Researcher: The target is the addiction module toxin RelE from a Chromatiales bacterium: MKLSFTSRASDDVQSIARFYARLHRSLGVDFINELYRTVSHLPANPELAPRVFRAYRRLTLRRFPYYVIYRIDREANLIRIAAVFHQHRRPDDWRGRVEEPTATYKITRIAA

The starting nanobody, numbered sequentially, is: EVQLVESGGGLVQAGDSLRLSCTASGRTDDILAVAWFRQAPGKEREFVSVIFIEFGITDYADSVRGRFSISADSAKNTVYLQMNSLKPEDTAVYYCAVGLKSSGFFSRKEKNYQHWGQGTQVTVSS

Structure prediction before any mutation:
Amino acid sequence: MKLSFTSRASDDVQSIARFYARLHRSLGVDFINELYRTVSHLPANPELAPRVFRAYRRLTLRRFPYYVIYRIDREANLIRIAAVFHQHRRPDDWRGRVEEPTATYKITRIAA
Amino acid sequence: EVQLVESGGGLVQAGDSLRLSCTASGRTDDILAVAWFRQAPGKEREFVSVIFIEFGITDYADSVRGRFSISADSAKNTVYLQMNSLKPEDTAVYYCAVGLKSSGFFSRKEKNYQHWGQGTQVTVSS
Repeated sequence: MKLSFTSRASDDVQSIARFYARLHRSLGVDFINELYRTVSHLPANPELAPRVFRAYRRLTLRRFPYYVIYRIDREANLIRIAAVFHQHRRPDDWRGRVEEPTATYKITRIAA
Repeated sequence: EVQLVESGGGLVQAGDSLRLSCTASGRTDDILAVAWFRQAPGKEREFVSVIFIEFGITDYADSVRGRFSISADSAKNTVYLQMNSLKPEDTAVYYCAVGLKSSGFFSRKEKNYQHWGQGTQVTVSS
């Protein structure tokens, strides 16, 4: 089972990493490392976190005050990451995003 | 299986510029990061630069920051290292390395990279 970020989730990660990089040159990379350390458990244990809204589940990053919102797409054999958001934001901020009829997902390759 | 081919090395004078290329082939869909490392004679291999492919986030060793620039061309499956203001101290074999999403971990440490190219020699004369 593979990880797939929606376009919006990928934008979340980019924005957060850039924010931290402006604070200190190493923090952007530290955030990416913590994100992947956390989500790398999902392919082997997709139900690691309980459901919090419909089919969506929420993971907590240990070193950064952010949540990861994901769902299991068993037909596509994917873990679909829909949002990464600050723990002090209201759940409605991401719930509206996942209620849209079609979520866009990125399949990762060597990119520009 | 990911295969990496570096190119663009050569002999240049101090102050010159050089651009290295790293072209990936095979199963490239699981790539998280592409990094450059270098090894001078008699020294340990050291981190130079990294790009996180999907997010466009980059980092540099202090010794090259402001002089080197890493970028990616997804259409060509290629990562570039633009090396400006080269110094004799930059003389080394330069290696391209790939860190996978499936590894679940990335750092500046070479042990966190799963696939390596054969290396390309860069020599900077005074």

Modeller: All structures and outcomes here are computational predictions for the binding interface, not measurements.

Researcher: Binder Phe52 packs against target Val29 and Ile32, and Glu54 hydrogen-bonds to target Ser10. How do Phe52 to Trp and Glu54 to Thr affect affinity?

Modeller: Predicted affinity decreases. Trp52 loses target Val29, and Thr54, perhaps too short, loses the hydrogen bond. Either could be responsible.

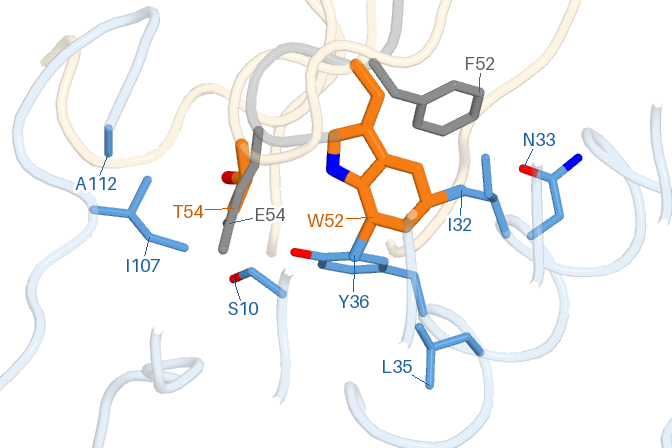
Phe52 to Trp and Glu54 to Thr near target Ser10 and Ile32, with old side chains gray, new ones orange and target residues blue. These views use one predicted model apiece and draw its polar contacts as dashes; the description keeps to bonds found in a majority of the models.

Researcher: In CDR3, Phe106 has a backbone hydrogen bond with target Asn33, while Arg108 makes no steady contact. What happens with Phe106 to Asn and Arg108 to Tyr?

Modeller: Predicted binding increases, making this the best design so far. Asn106 only grazes target Asn33, but Tyr108 rests on target Ser26 and Val29. That added packing may explain the gain, though neither substitution is isolated.

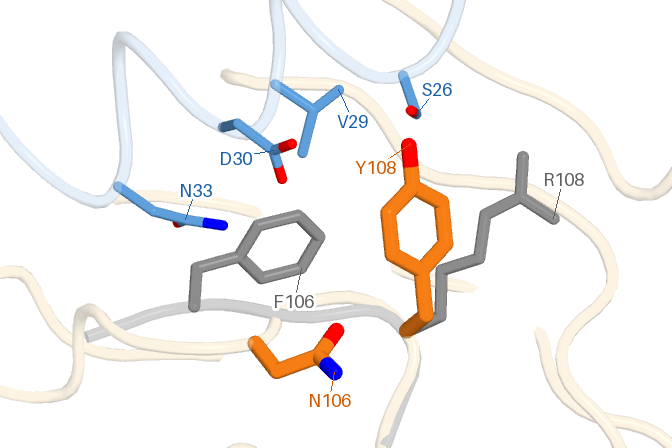
Phe106 to Asn and Arg108 to Tyr near target Ser26, Val29 and Asn33.

Researcher: Building on that, are Leu32 to Asp and Phe52 to Asp a gain or a loss? The leucine touches target Tyr36, the phenylalanine target Val29 and Ile32.

Modeller: A large predicted loss, with no reliable pose. Carboxylates are probably costly to bury against this hydrophobic surface.

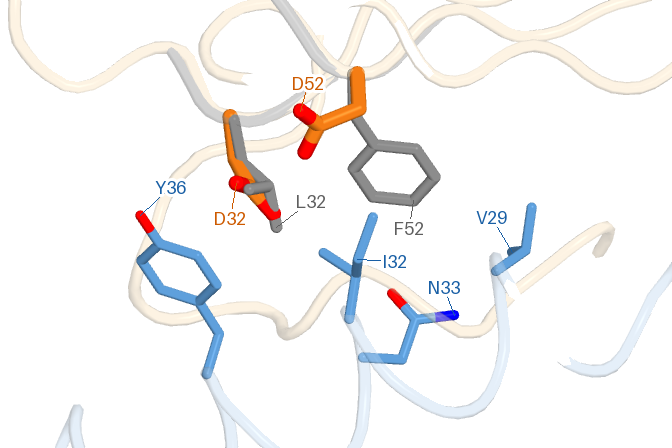
Leu32 to Asp and Phe52 to Asp overlaid near target Val29, Ile32 and Tyr36.

Researcher: Binder Ile57 contacts target Ala17, Arg18 and Ile32, alongside Phe52. Would Phe52 to Trp with Ile57 to Ala compromise the hold?

Modeller: Yes, severely, in the prediction, which cannot place the binder confidently. Alanine probably gives up packing that the larger ring at 52 cannot replace.

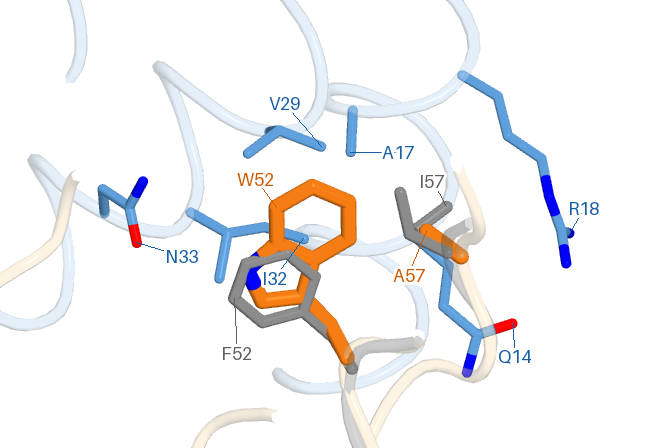
Phe52 to Trp and Ile57 to Ala overlaid near target Ala17, Arg18 and Ile32.

Researcher: Asn106 just brushes target Asn33. Does Asn106 to Arg bind more firmly than the best design so far?

Modeller: No, it is predicted to bind less firmly. Arginine makes the same glancing contact, so the contacts don't explain it.

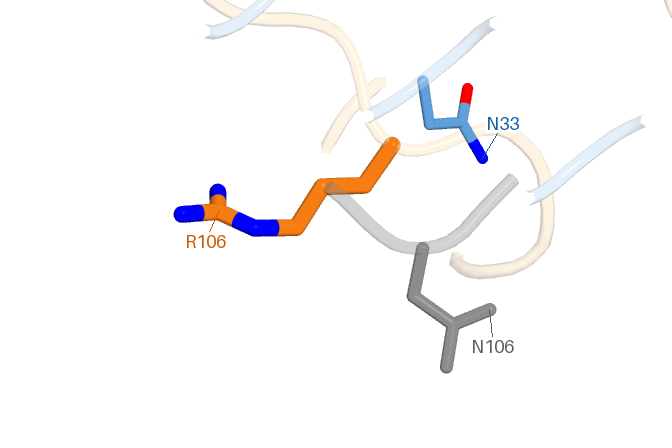
Asn106 to Arg beside target Asn33.

Researcher: Binder Phe55 sits among target Ser10, Val13, Gln14, Ile32 and Tyr36, and Tyr108 covers target Ser26 and Val29. Do Phe55 to Ile and Tyr108 to Asp improve or worsen binding?

Modeller: They greatly worsen predicted binding. Ile55 keeps only target Gln14 and Ile32, adding a backbone hydrogen bond with Arg18, and Asp108 has no lasting contact. The pose shifts, and binder Asp29 loses its salt bridge to target Lys2. Removing both rings probably costs too much packing.

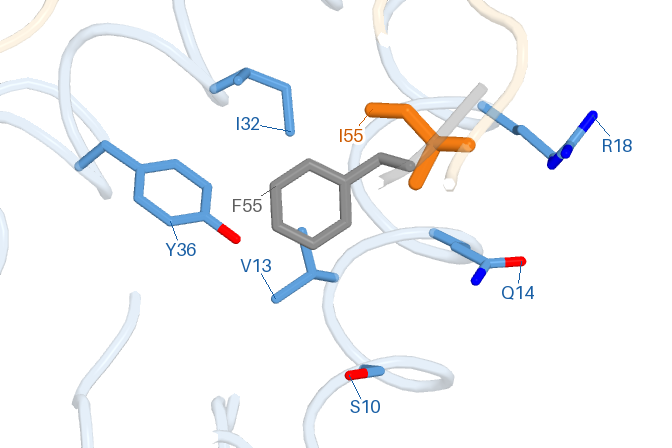
Phe55 to Ile near target Val13, Gln14, Ile32 and Tyr36.

Researcher: In the best design so far, Glu54 hydrogen-bonds to target Tyr36, and Ser107 to target Asn33. Evaluate Glu54 to Tyr with Ser107 to His.

Modeller: Predicted affinity decreases sharply, and no convincing pose emerges. Bulky rings may not fit where these polar contacts form.

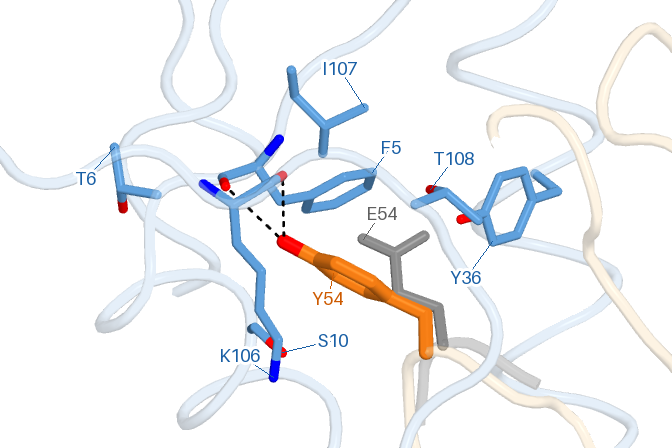
Glu54 to Tyr near target Phe5, Ser10 and Tyr36.

Researcher: Gly104 lightly touches target Asn33 and Arg37, and Tyr108 lies on target Ser26 and Val29. What happens with Gly104 to Phe and Tyr108 to Pro?

Modeller: Predicted binding decreases. Phe104 only skims target Asn33, Pro108 has no steady partner, and binder Ser107 loses its hydrogen bond. Besides removing the tyrosine's packing, the substitutions may constrain the loop.

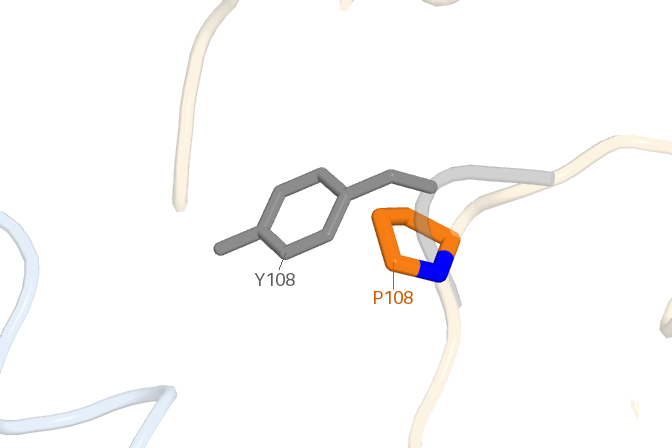
Tyr108 to Pro, with no target residue close enough to draw.

Researcher: Binder Leu32, in CDR1, leans on target Tyr36. Is Leu32 to Phe a gain or a loss?

Modeller: Seemingly a wash in the prediction, so leucine stays. The ring touches target Tyr36 and Ile32, and binder Phe55 reaches target Phe5. The site appears to tolerate extra bulk without rewarding it.

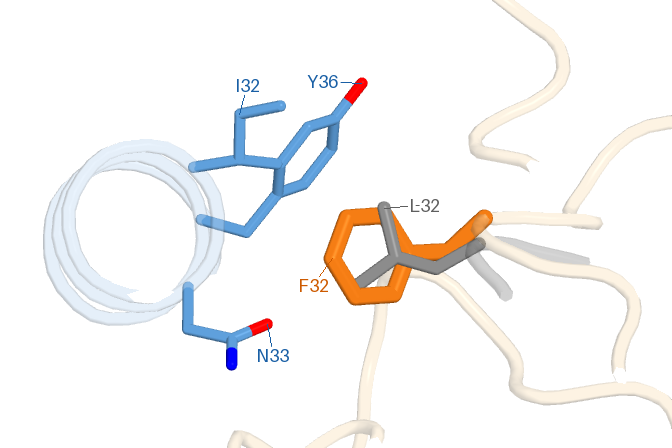
Leu32 to Phe near target Ile32 and Tyr36.

Researcher: Would Ile57 to Gln with Asn106 to Leu compromise the hold? Ile57 meets target Ala17, Arg18 and Ile32, while Asn106 grazes target Asn33.

Modeller: Yes, the modelled hold weakens. Gln57 trades target Ala17 and Arg18 for Gly28 and Val29, and Leu106 stays peripheral. A polar amide may suit that largely nonpolar patch poorly, though the leucine could contribute.

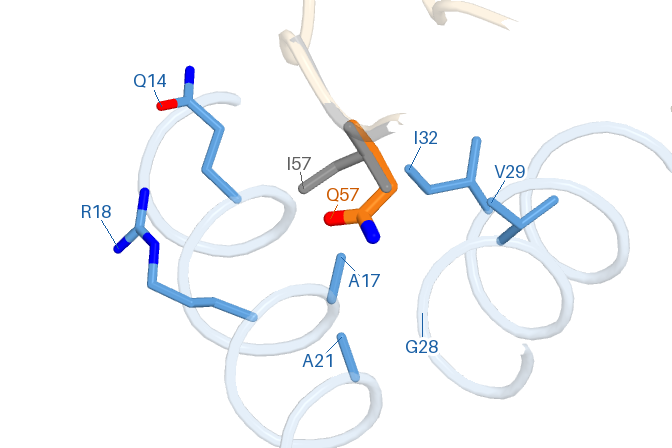
Ile57 to Gln near target Ala17, Gly28, Val29 and Ile32.

Researcher: With Leu32 still on target Tyr36 and Ile57 on that same patch, do Leu32 to Ile and Ile57 to Phe bind more firmly?

Modeller: Yes, predicted binding is firmer, and this becomes the best design so far. Binder Ile32 keeps target Tyr36, while Phe57 spans target Ala17, Arg18, Gly28, Val29 and Ile32. The pose shifts, bringing binder Glu54 and Phe55 against target Phe5, while binder Lys101 leaves target Tyr36 and Ser107 loses its hydrogen bond. The ring plausibly fills the space between the helices better, but neither substitution is tested alone.

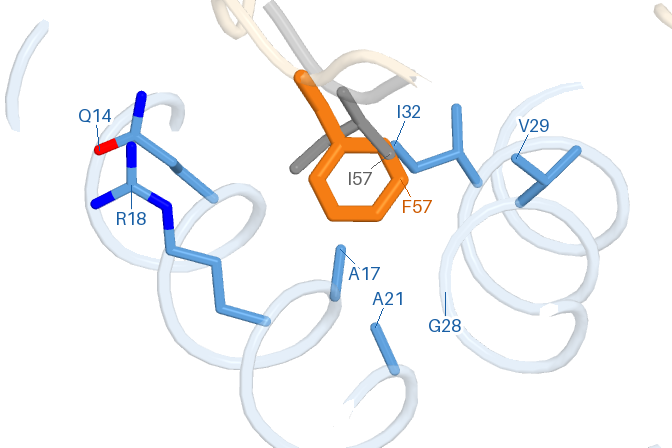
Ile57 to Phe among target Ala17, Arg18, Gly28, Val29 and Ile32.

Researcher: Glu54 now touches target Phe5 and hydrogen-bonds to target Ser10. Does Glu54 to Tyr alone improve or worsen binding?

Modeller: It worsens predicted binding greatly. Tyr54 turns to target Thr108, Arg109 and Ile110, hydrogen-bonding to the Arg109 backbone. Binder Asp29 loses target Lys2, and binder Asp59 loses target Val29. The ring apparently cannot take glutamate's place, and its new contacts don't compensate.

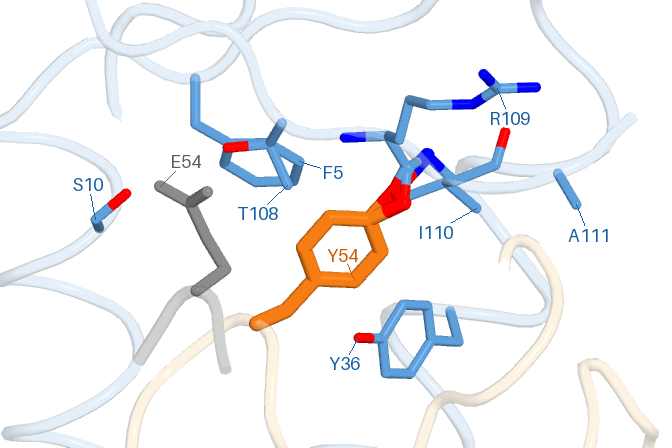
Glu54 to Tyr with target Phe5, Ser10, Arg109 and Ile110.

Researcher: Starting again from Glu54 on target Phe5 and Ser10, evaluate Glu54 to Gln.

Modeller: Predicted affinity increases, so this is now the best design so far. Gln54 keeps both contacts, and binder Ser107 regains its hydrogen bond to target Asn33. Glutamine offers the same reach without charge, which probably makes it easier to bury beside an aromatic ring.

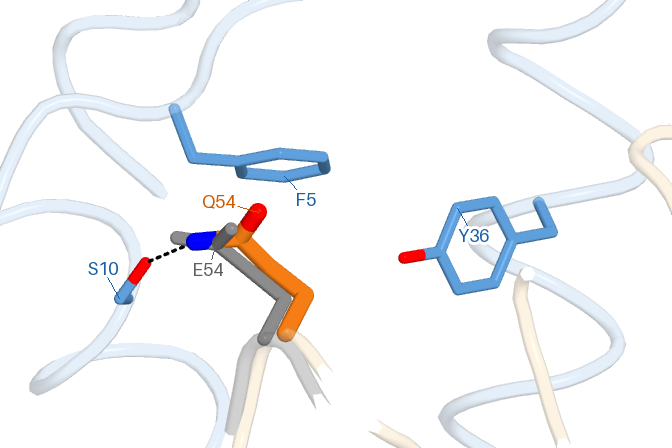
Glu54 to Gln near target Phe5, Ser10 and Tyr36.

Researcher: Phe105 brushes target Asn33, and Gln114 has no stable contact. What happens with Phe105 to Tyr and Gln114 to Asp?

Modeller: Predicted binding stays about the same, so neither is kept. Tyr105 packs against target Asn33 and gains a backbone hydrogen bond with it, while Asp114 remains unengaged. These edge contacts seem to add little.

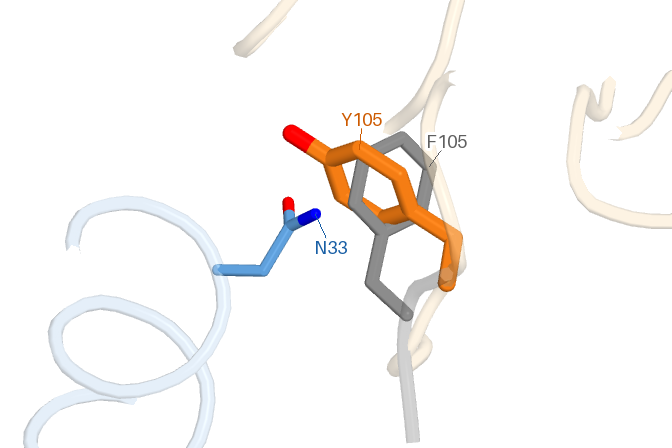
Phe105 to Tyr beside target Asn33.

Researcher: Leu100 has no steady partner, and Ser102 grazes target Ser40. Are Leu100 to Ser and Ser102 to Tyr a gain or a loss?

Modeller: A predicted loss. Tyr102 reaches target Asn33 and Tyr36, Ser100 stays unengaged, and binder Phe57 loses a contact with target Ala21. The leucine may support the loop's shape, or the tyrosine may disturb the fit.

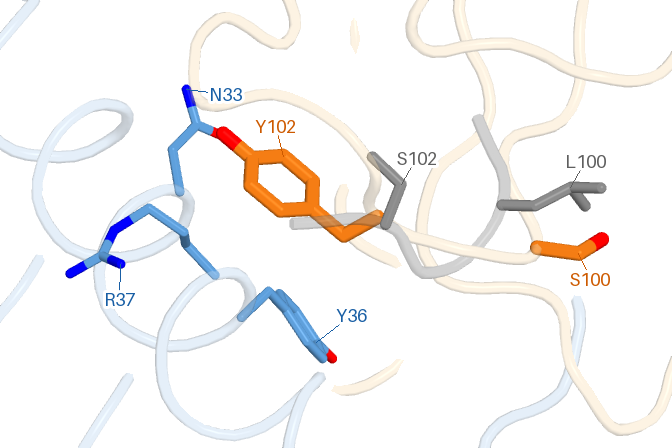
Leu100 to Ser and Ser102 to Tyr near target Asn33, Tyr36 and Arg37.

Researcher: Binder Phe55 nestles among target Phe5, Ser10, Val13, Ile32, Leu35 and Tyr36, with a backbone hydrogen bond to Gln14. Would Phe55 to Tyr compromise the hold?

Modeller: Yes, drastically, according to the prediction, which finds no dependable pose. This mostly hydrophobic pocket probably has neither room nor a partner for the added hydroxyl.

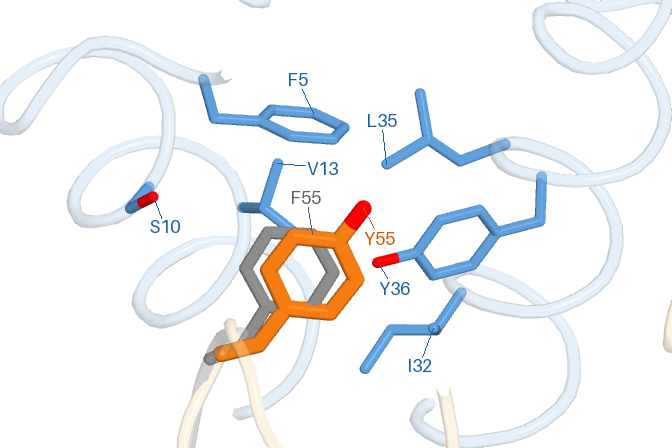
Phe55 to Tyr overlaid among target Phe5, Val13, Ile32, Leu35 and Tyr36.

Researcher: Ile53 has no lasting contact, and Ser102 skims target Ser40. Do Ile53 to Ala and Ser102 to Tyr bind more firmly?

Modeller: No, predicted binding is weaker. Ala53 meets target Ile110 and Ala111, and Tyr102 meets target Ser40 and Pro43, so lost contacts don't explain it. Both Tyr102 mutants fall behind, but each carries another substitution.

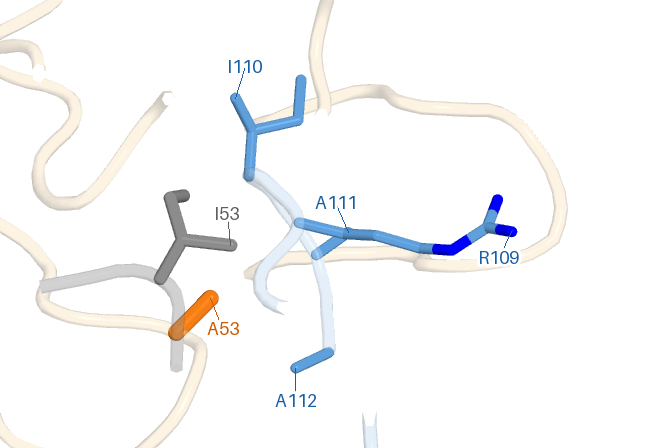
Ile53 to Ala near target Ile110 and Ala111.

Researcher: Which design is best overall?

Modeller: The one carrying Leu32 to Ile, Glu54 to Gln, Ile57 to Phe, Phe106 to Asn and Arg108 to Tyr. It is predicted to bind far better than the start, with a confidently modelled interface: EVQLVESGGGLVQAGDSLRLSCTASGRTDDIIAVAWFRQAPGKEREFVSVIFIQFGFTDYADSVRGRFSISADSAKNTVYLQMNSLKPEDTAVYYCAVGLKSSGFNSYKEKNYQHWGQGTQVTVSS

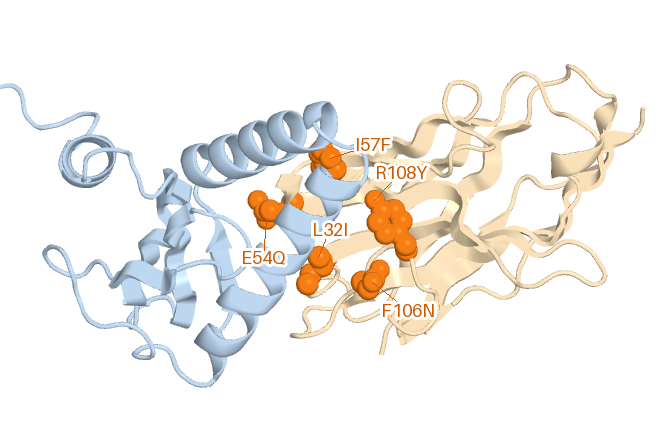
The final complex, with the target pale blue, the binder pale orange and changed side chains as orange spheres.

Researcher: What does this target want from a binder?

Modeller: The predictions favor a hydrophobic CDR2 against the target's helices: Phe55 in the pocket around target Val13 and Leu35, Phe57 spanning target Ala17 to Ile32, and Phe52 on target Val29 and Ile32. Position 54 does best with glutamine, neutral and long enough to hydrogen-bond to target Ser10.

Around that core, they favor a hydrophobic residue at binder position 32 against target Tyr36, Tyr108 over target Ser26 and Val29, and a small polar Ser107 beside target Asn33. Salt bridges from binder Asp29 to target Lys2 and binder Asp62 to target Arg25 flank the site.

They disfavor tyrosine at 54 or 55 and arginine at 106. Paired substitutions also caution against putting charge on the hydrophobic patch, shrinking its side chains, or adding bulk at 102 merely to gain contacts.